The target is a DUF1801 domain-containing protein from Bacillales.

Target sequence: MKNGSEKPVKKKLTGPEQVEEFMGKLQHPLKEEIEEVRKIILSSDTRITEQIKWNAPSYLVDNDDRITFNLKGKGFFRLVFHCGAKVNPEAKNEPLFVDHTGLLEWQANDRAIVKFSEKDDIKAKEDGLRTVISEWIKATC

Starting minibinder sequence: QEEEEEEEEERLLHGGEEPTSEDFLRLIRYFEARRGSPSARRRLARTLNELKNFLANQALNEEEEQQQ

Every structure and binding outcome described here comes from computation, not from measurement.

## Candidate 1: Gly16Ala

Gly16Ala, in a loop of the binder, is expected to enhance affinity greatly. Glycine makes a backbone hydrogen bond with target Asn55. Alanine keeps it, adds another with target Trp54, and rests against target Ile52. Binder Leu12 and Leu13 also gain backbone hydrogen bonds, although binder Asn57 loses its bond to target Asn70. The added methyl group probably supplies a nonpolar contact while steadying the loop. This candidate becomes the template, the design on which further mutations are made.

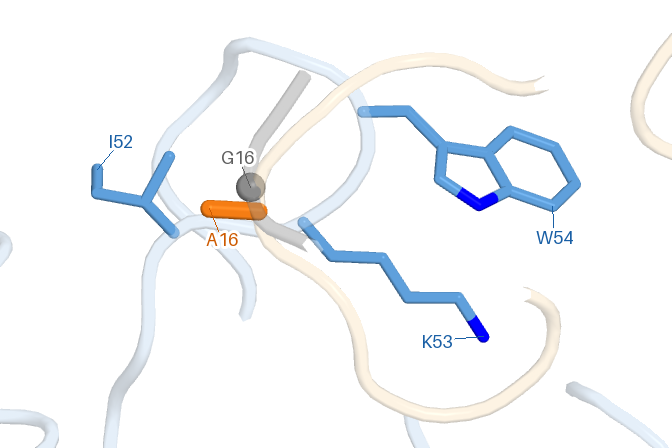
Gly16Ala beside target Ile52, Lys53 and Trp54, with the old side chain in gray, the new one in orange and target residues in blue. Here and below, any dashes link polar atoms that lie close in one sampled model; the text follows the consensus of the predictions, so the two can differ.

## Candidate 2: Glu8Leu and Glu50Leu

Together, Glu8Leu and Glu50Leu are expected to enhance affinity. Binder position 8, in helix 1, has no lasting target contact either way. In helix 3, Glu50 forms a salt bridge with target Lys53 but lies near the like-charged target Asp64. Leucine gives up the polar interactions and still sits against target Trp54 and Ala85. Removing a charge from this nonpolar spot plausibly helps, though neither mutation is tried alone. Both are carried into the new template.

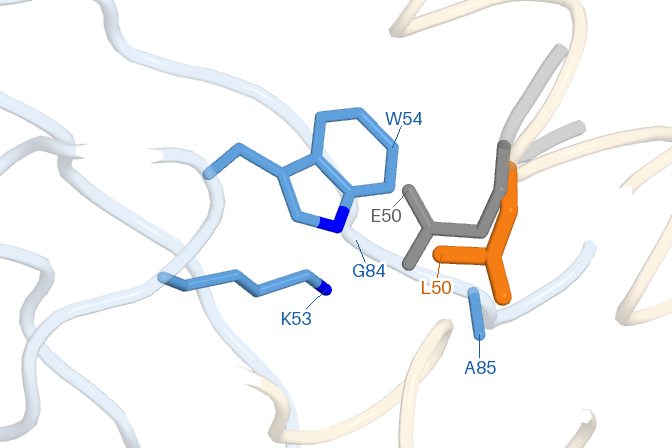
Glu50Leu with target Lys53, Trp54, Gly84 and Ala85.

## Candidate 3: Gly15Met and Glu17Phe

With Gly15Met and Glu17Phe in the binder's loop, affinity is expected to fall sharply. In the template, Gly15 hydrogen-bonds backbone to backbone with target Trp54, and Glu17 only grazes target Trp54 and Asn55. The candidate cannot be placed reliably on the target. The loop may need glycine's small size or flexibility, but the two mutations cannot be judged separately. The template stands.

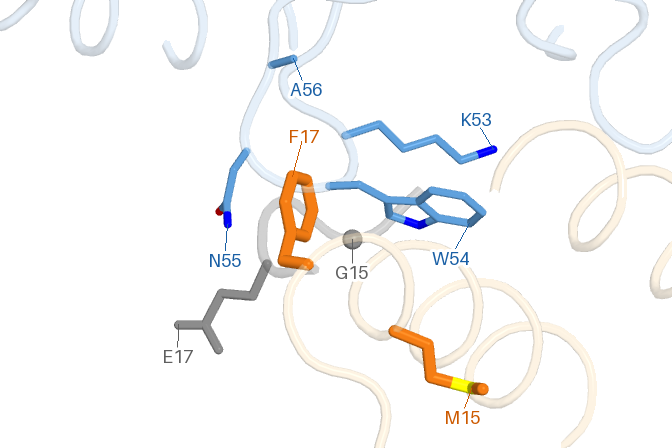
Gly15Met and Glu17Phe laid onto the template's pose, near target Lys53, Trp54, Asn55 and Ala56.

## Candidate 4: Ala45Leu and Glu64Lys

Ala45Leu and Glu64Lys, both in helix 3, are expected to reduce affinity greatly. The binder sits differently, with Leu45 touching target Ala85 where alanine touched Val87. Glu64 lies against target Phe76 and forms a salt bridge with target Arg78, whereas lysine finds no stable partner. Repulsion from the arginine, extra bulk at position 45, or both could be responsible. Neither mutation is kept.

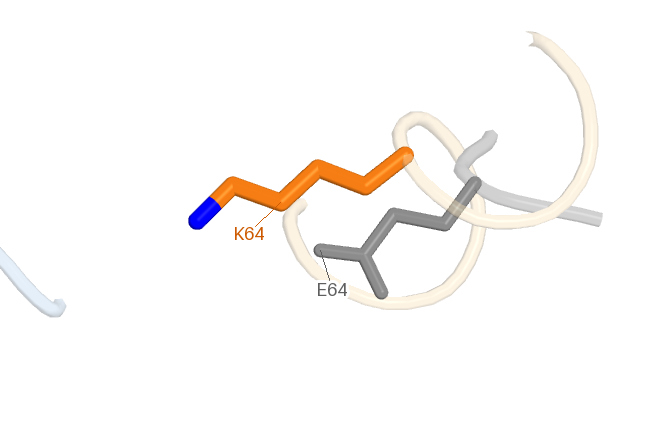
Glu64Lys, with the template laid onto the candidate's pose and no target residue near enough to draw.

## Candidate 5: Leu13Phe and Pro19Thr

The pairing of Leu13Phe in helix 1 with Pro19Thr in the loop is expected to reduce affinity substantially. Phenylalanine retains leucine's backbone hydrogen bond to target Lys53 and reaches target Ala85. Threonine, however, hardly meets target Trp54, against which the proline ring rests. Binder Leu12 and Gly15 also lose their backbone bonds to that tryptophan. Either mutation might disturb this segment, and both are dropped.

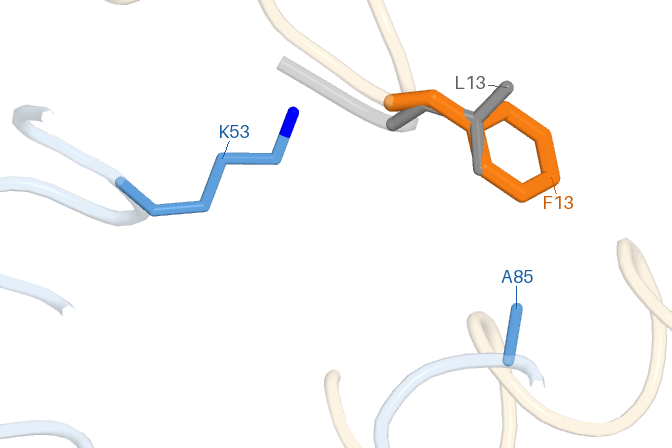
Leu13Phe with target Lys53 and Ala85.

## Candidate 6: Leu60Ala and Asn61Glu

Lower affinity is expected from combining Leu60Ala and Asn61Glu in helix 3. Leu60 lies against target Asn70 and Arg78, while alanine makes no consistent contact. Glu61 trades asparagine's hydrogen bond with target Asn70 for a salt bridge with target Lys72. That favorable charge pair apparently does not make up for the lost contacts, so the template is unchanged.

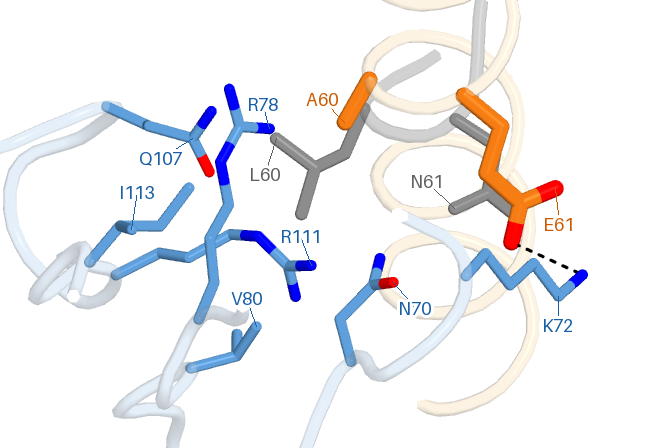
Leu60Ala and Asn61Glu with target Asn70, Lys72, Arg78 and their neighbors.

## Candidate 7: Leu13Ala

Leu13Ala is expected to reduce affinity severely. No dependable bound arrangement emerges. Leucine's contact with the target is a backbone hydrogen bond to Lys53, which alanine could also make in principle, so the contacts do not explain the loss. Perhaps the side chain helps position the end of helix 1. Leucine stays.

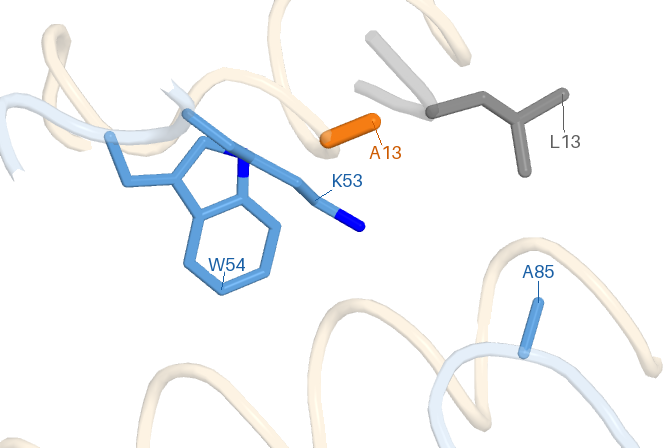
Leu13Ala laid onto the template's pose, near target Lys53, Trp54 and Ala85.

## Candidate 8: Glu18Tyr

For the loop mutation Glu18Tyr, a large drop in affinity is expected. Glutamate leans on target Trp54, but tyrosine makes no persistent target contact. Binder Pro19 also leaves the tryptophan, and binder His14 loses target Asn63. An aromatic ring might seem a natural partner for tryptophan, yet here it appears to unsettle the loop. The mutation is discarded.

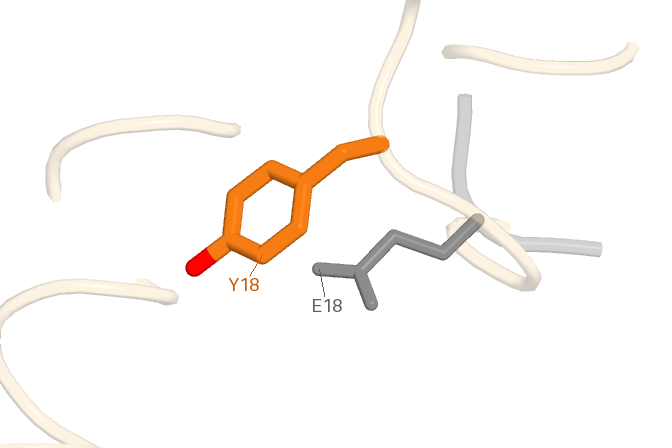
Glu18Tyr, with the template laid onto the candidate's pose and no target residue within drawing range.

## Candidate 9: Glu17Asp

Glu17Asp is expected to leave affinity about the same. Both side chains only brush target Trp54 and Asn55. Shortening this peripheral loop residue by one carbon preserves its charge and seems to disturb little. The template keeps glutamate.

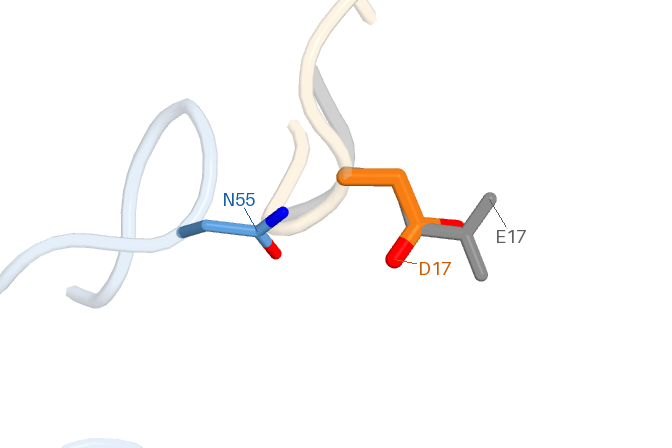
Glu17Asp beside target Asn55.

## Candidate 10: Leu50Val and Asn53Gln

Leu50Val with Asn53Gln, both in helix 3, is expected to reduce affinity considerably. Valine still touches target Trp54 and Ala85. Glutamine abandons asparagine's hydrogen bond to the backbone of target Gly84, instead meeting target Trp54 and His82 and bonding to target Arg111. Meanwhile binder Leu12, Gly15 and Phe24 all lose contacts with Trp54. Even conservative changes may spoil the fit around this ring, though which matters more is unresolved. Neither is retained.

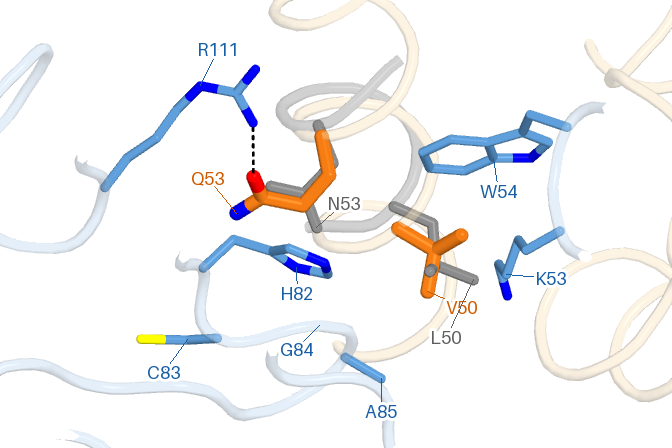
Leu50Val and Asn53Gln with target Trp54, His82, Gly84, Ala85, Arg111 and nearby residues.

## Candidate 11: Phe24Asp

A steep loss of affinity is expected for Phe24Asp. Phenylalanine extends from helix 2 onto target Trp54, and with aspartate the binder has no trustworthy placement. A short, charged side chain is a poor substitute for an aromatic ring against tryptophan, and it might also destabilize the binder's own fold. Phenylalanine remains.

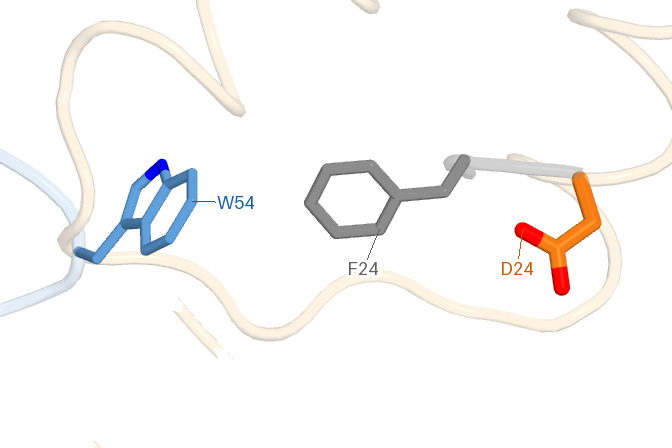
Phe24Asp laid onto the template's pose, beside target Trp54.

## Candidate 12: Glu64Leu

Affinity is expected to change little with Glu64Leu. Leucine loses glutamate's salt bridge with target Arg78, but keeps the contact with target Phe76 and adds one with target Lys72. The salt bridge therefore seems dispensable when nonpolar contact replaces it, and its loss alone is unlikely to explain candidate 4. The template is not replaced.

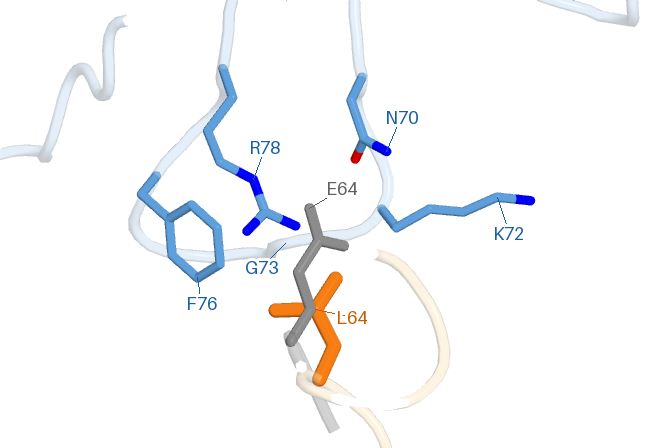
Glu64Leu with target Asn70, Lys72, Gly73, Phe76 and Arg78.

## Candidate 13: Leu13Lys

Leu13Lys is expected to reduce affinity greatly. The backbone hydrogen bond to target Lys53 survives, but binder Leu50 loses touch with target Trp54, and binder Asn57 switches from target Arg111 to Asn70. As with alanine, the loss suggests that leucine's nonpolar bulk helps organize the interface. A positive charge near Lys53 may add to the cost. Lysine is not adopted.

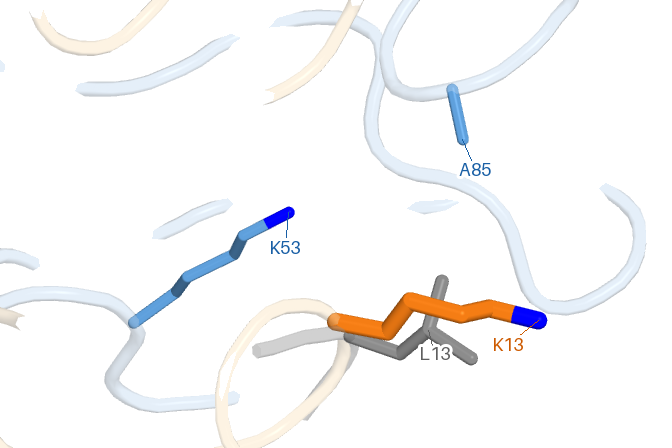
Leu13Lys with target Lys53 and Ala85.

## Candidate 14: Leu60Tyr

With Leu60Tyr, affinity is expected to drop a long way. Tyrosine meets target Ile113 in place of leucine's partners, target Asn70 and Arg78. Binder Asn53 gains a hydrogen bond to target Arg111, while binder His14 loses one to target Gln51. The large, rigid ring probably cannot settle where leucine fits, and the template stays as it is.

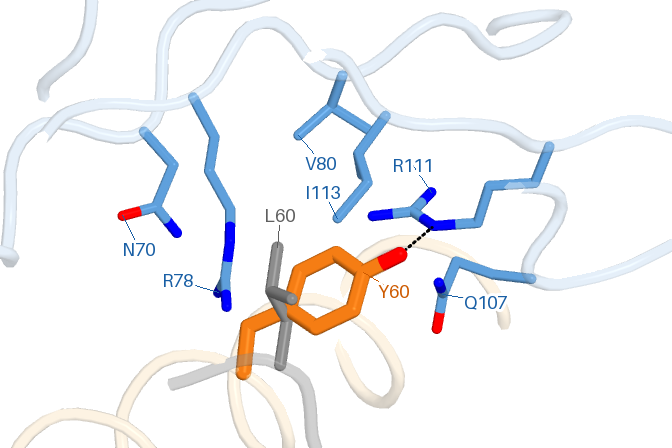
Leu60Tyr with target Asn70, Arg78, Ile113 and their neighbors.

## Candidate 15: Leu60Ala

On its own, Leu60Ala is expected to reduce affinity. Alanine scarcely reaches target Asn70 and Arg78, and a new hydrogen bond from binder Asn53 to target Arg111 does not appear to compensate. Trimming this side chain is thus enough to give a setback like that of candidate 6, without Asn61Glu. Leucine is retained.

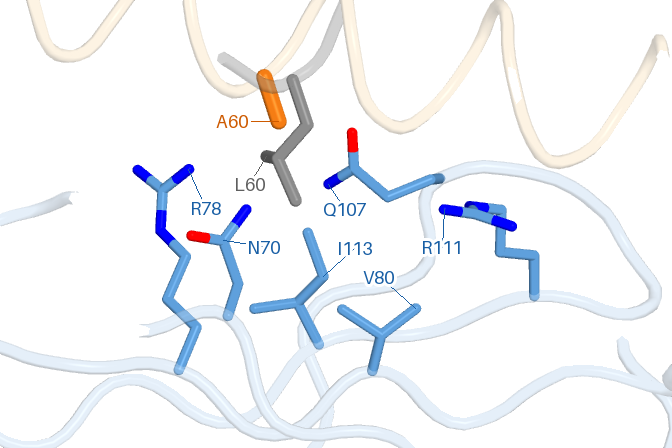
Leu60Ala with target Asn70, Arg78 and surrounding residues.

## Candidate 16: Leu13Asp

Much lower affinity is expected with Leu13Asp. Aspartate forms a salt bridge with target Lys53 in place of the backbone hydrogen bond, but also approaches the negatively charged target Asp65. Binder Leu12 loses its bond to target Trp54, and binder His14 its bonds to target Gln51 and Asn63. Since alanine, lysine and aspartate all fare poorly, the likeliest common cause is the loss of leucine's shape and hydrophobicity. The mutation is set aside.

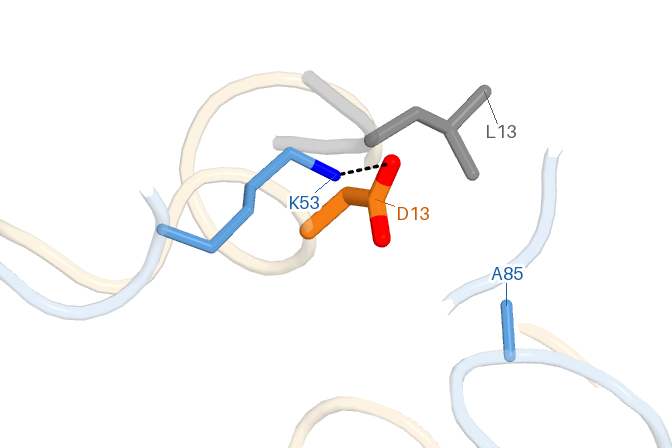
Leu13Asp with target Lys53 and Ala85.

## Candidate 17: Leu60Val

Leu60Val is expected to reduce affinity. Valine still touches target Arg78 but no longer target Asn70. Binder His14 also loses target Gln51, and binder Asn49 its close packing with target Ala85. Taken with alanine and tyrosine, this suggests that the site selects for leucine's reach and shape, beyond hydrophobicity alone. Valine is not kept.

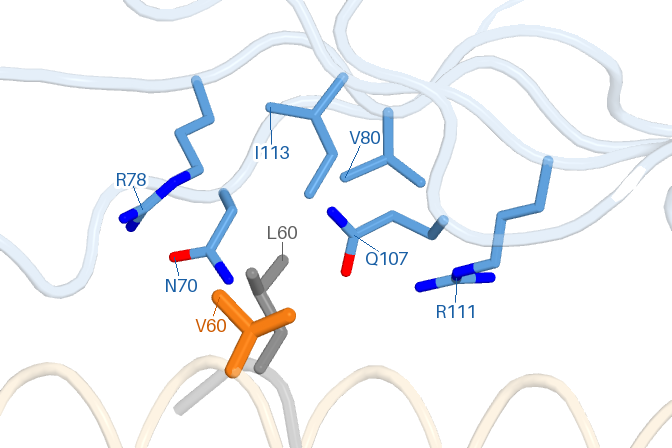
Leu60Val with target Asn70, Arg78 and adjacent residues.

## What the target wants from a binder

The best design overall is candidate 2, which carries Glu8Leu, Gly16Ala and Glu50Leu. Its interface is predicted with confidence, and its affinity is expected to be far higher than that of the starting design.

Final sequence: QEEEEEELEERLLHGAEEPTSEDFLRLIRYFEARRGSPSARRRLARTLNLLKNFLANQALNEEEEQQQ

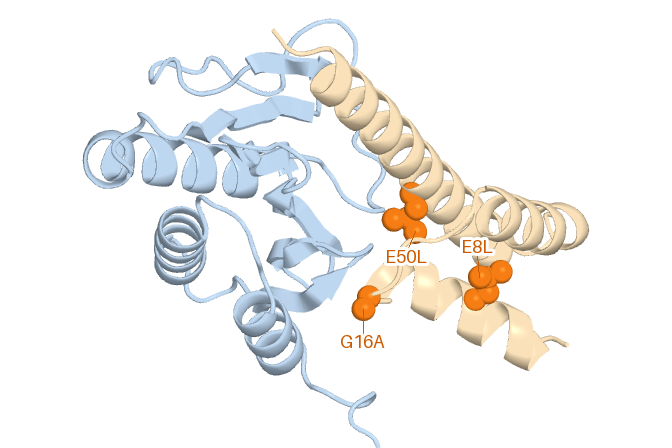
The whole final complex, with the target in pale blue, the binder in pale orange and side chains that differ from the start as orange spheres.

The predictions favor a binder that encloses target Trp54. Binder residues 12 to 16 make backbone hydrogen bonds along target Lys53 to Asn55, with alanine preferred over glycine at 16 and His14 bonding to target Gln51 and Asn63. Binder Glu18, Pro19, Phe24, Leu50 and Phe54 surround the tryptophan, largely with nonpolar surface. Leucine is favored at 13, although it meets the target through its backbone. The support for Gly15, Pro19, Leu50 and Asn53 is less direct, since they change only in pairs of mutations.

Helix 3 carries the rest of the modelled interface. Binder Asn49 and Asn53 bond to the backbone of the target loop from Gly84 to Lys86, Lys52 pairs with target Asp110, and Asn57 and Asn61 bond to target Arg111 and Asn70. Position 60 favors leucine against target Asn70 and Arg78. Position 64 accepts glutamate or leucine, and position 17 either acidic residue.

The predictions argue against small or charged residues at 13, tyrosine at 18, aspartate at 24, and shorter or bulkier residues at 60. Above all, they discourage gaining a single salt bridge or hydrogen bond at the expense of the fit around target Trp54.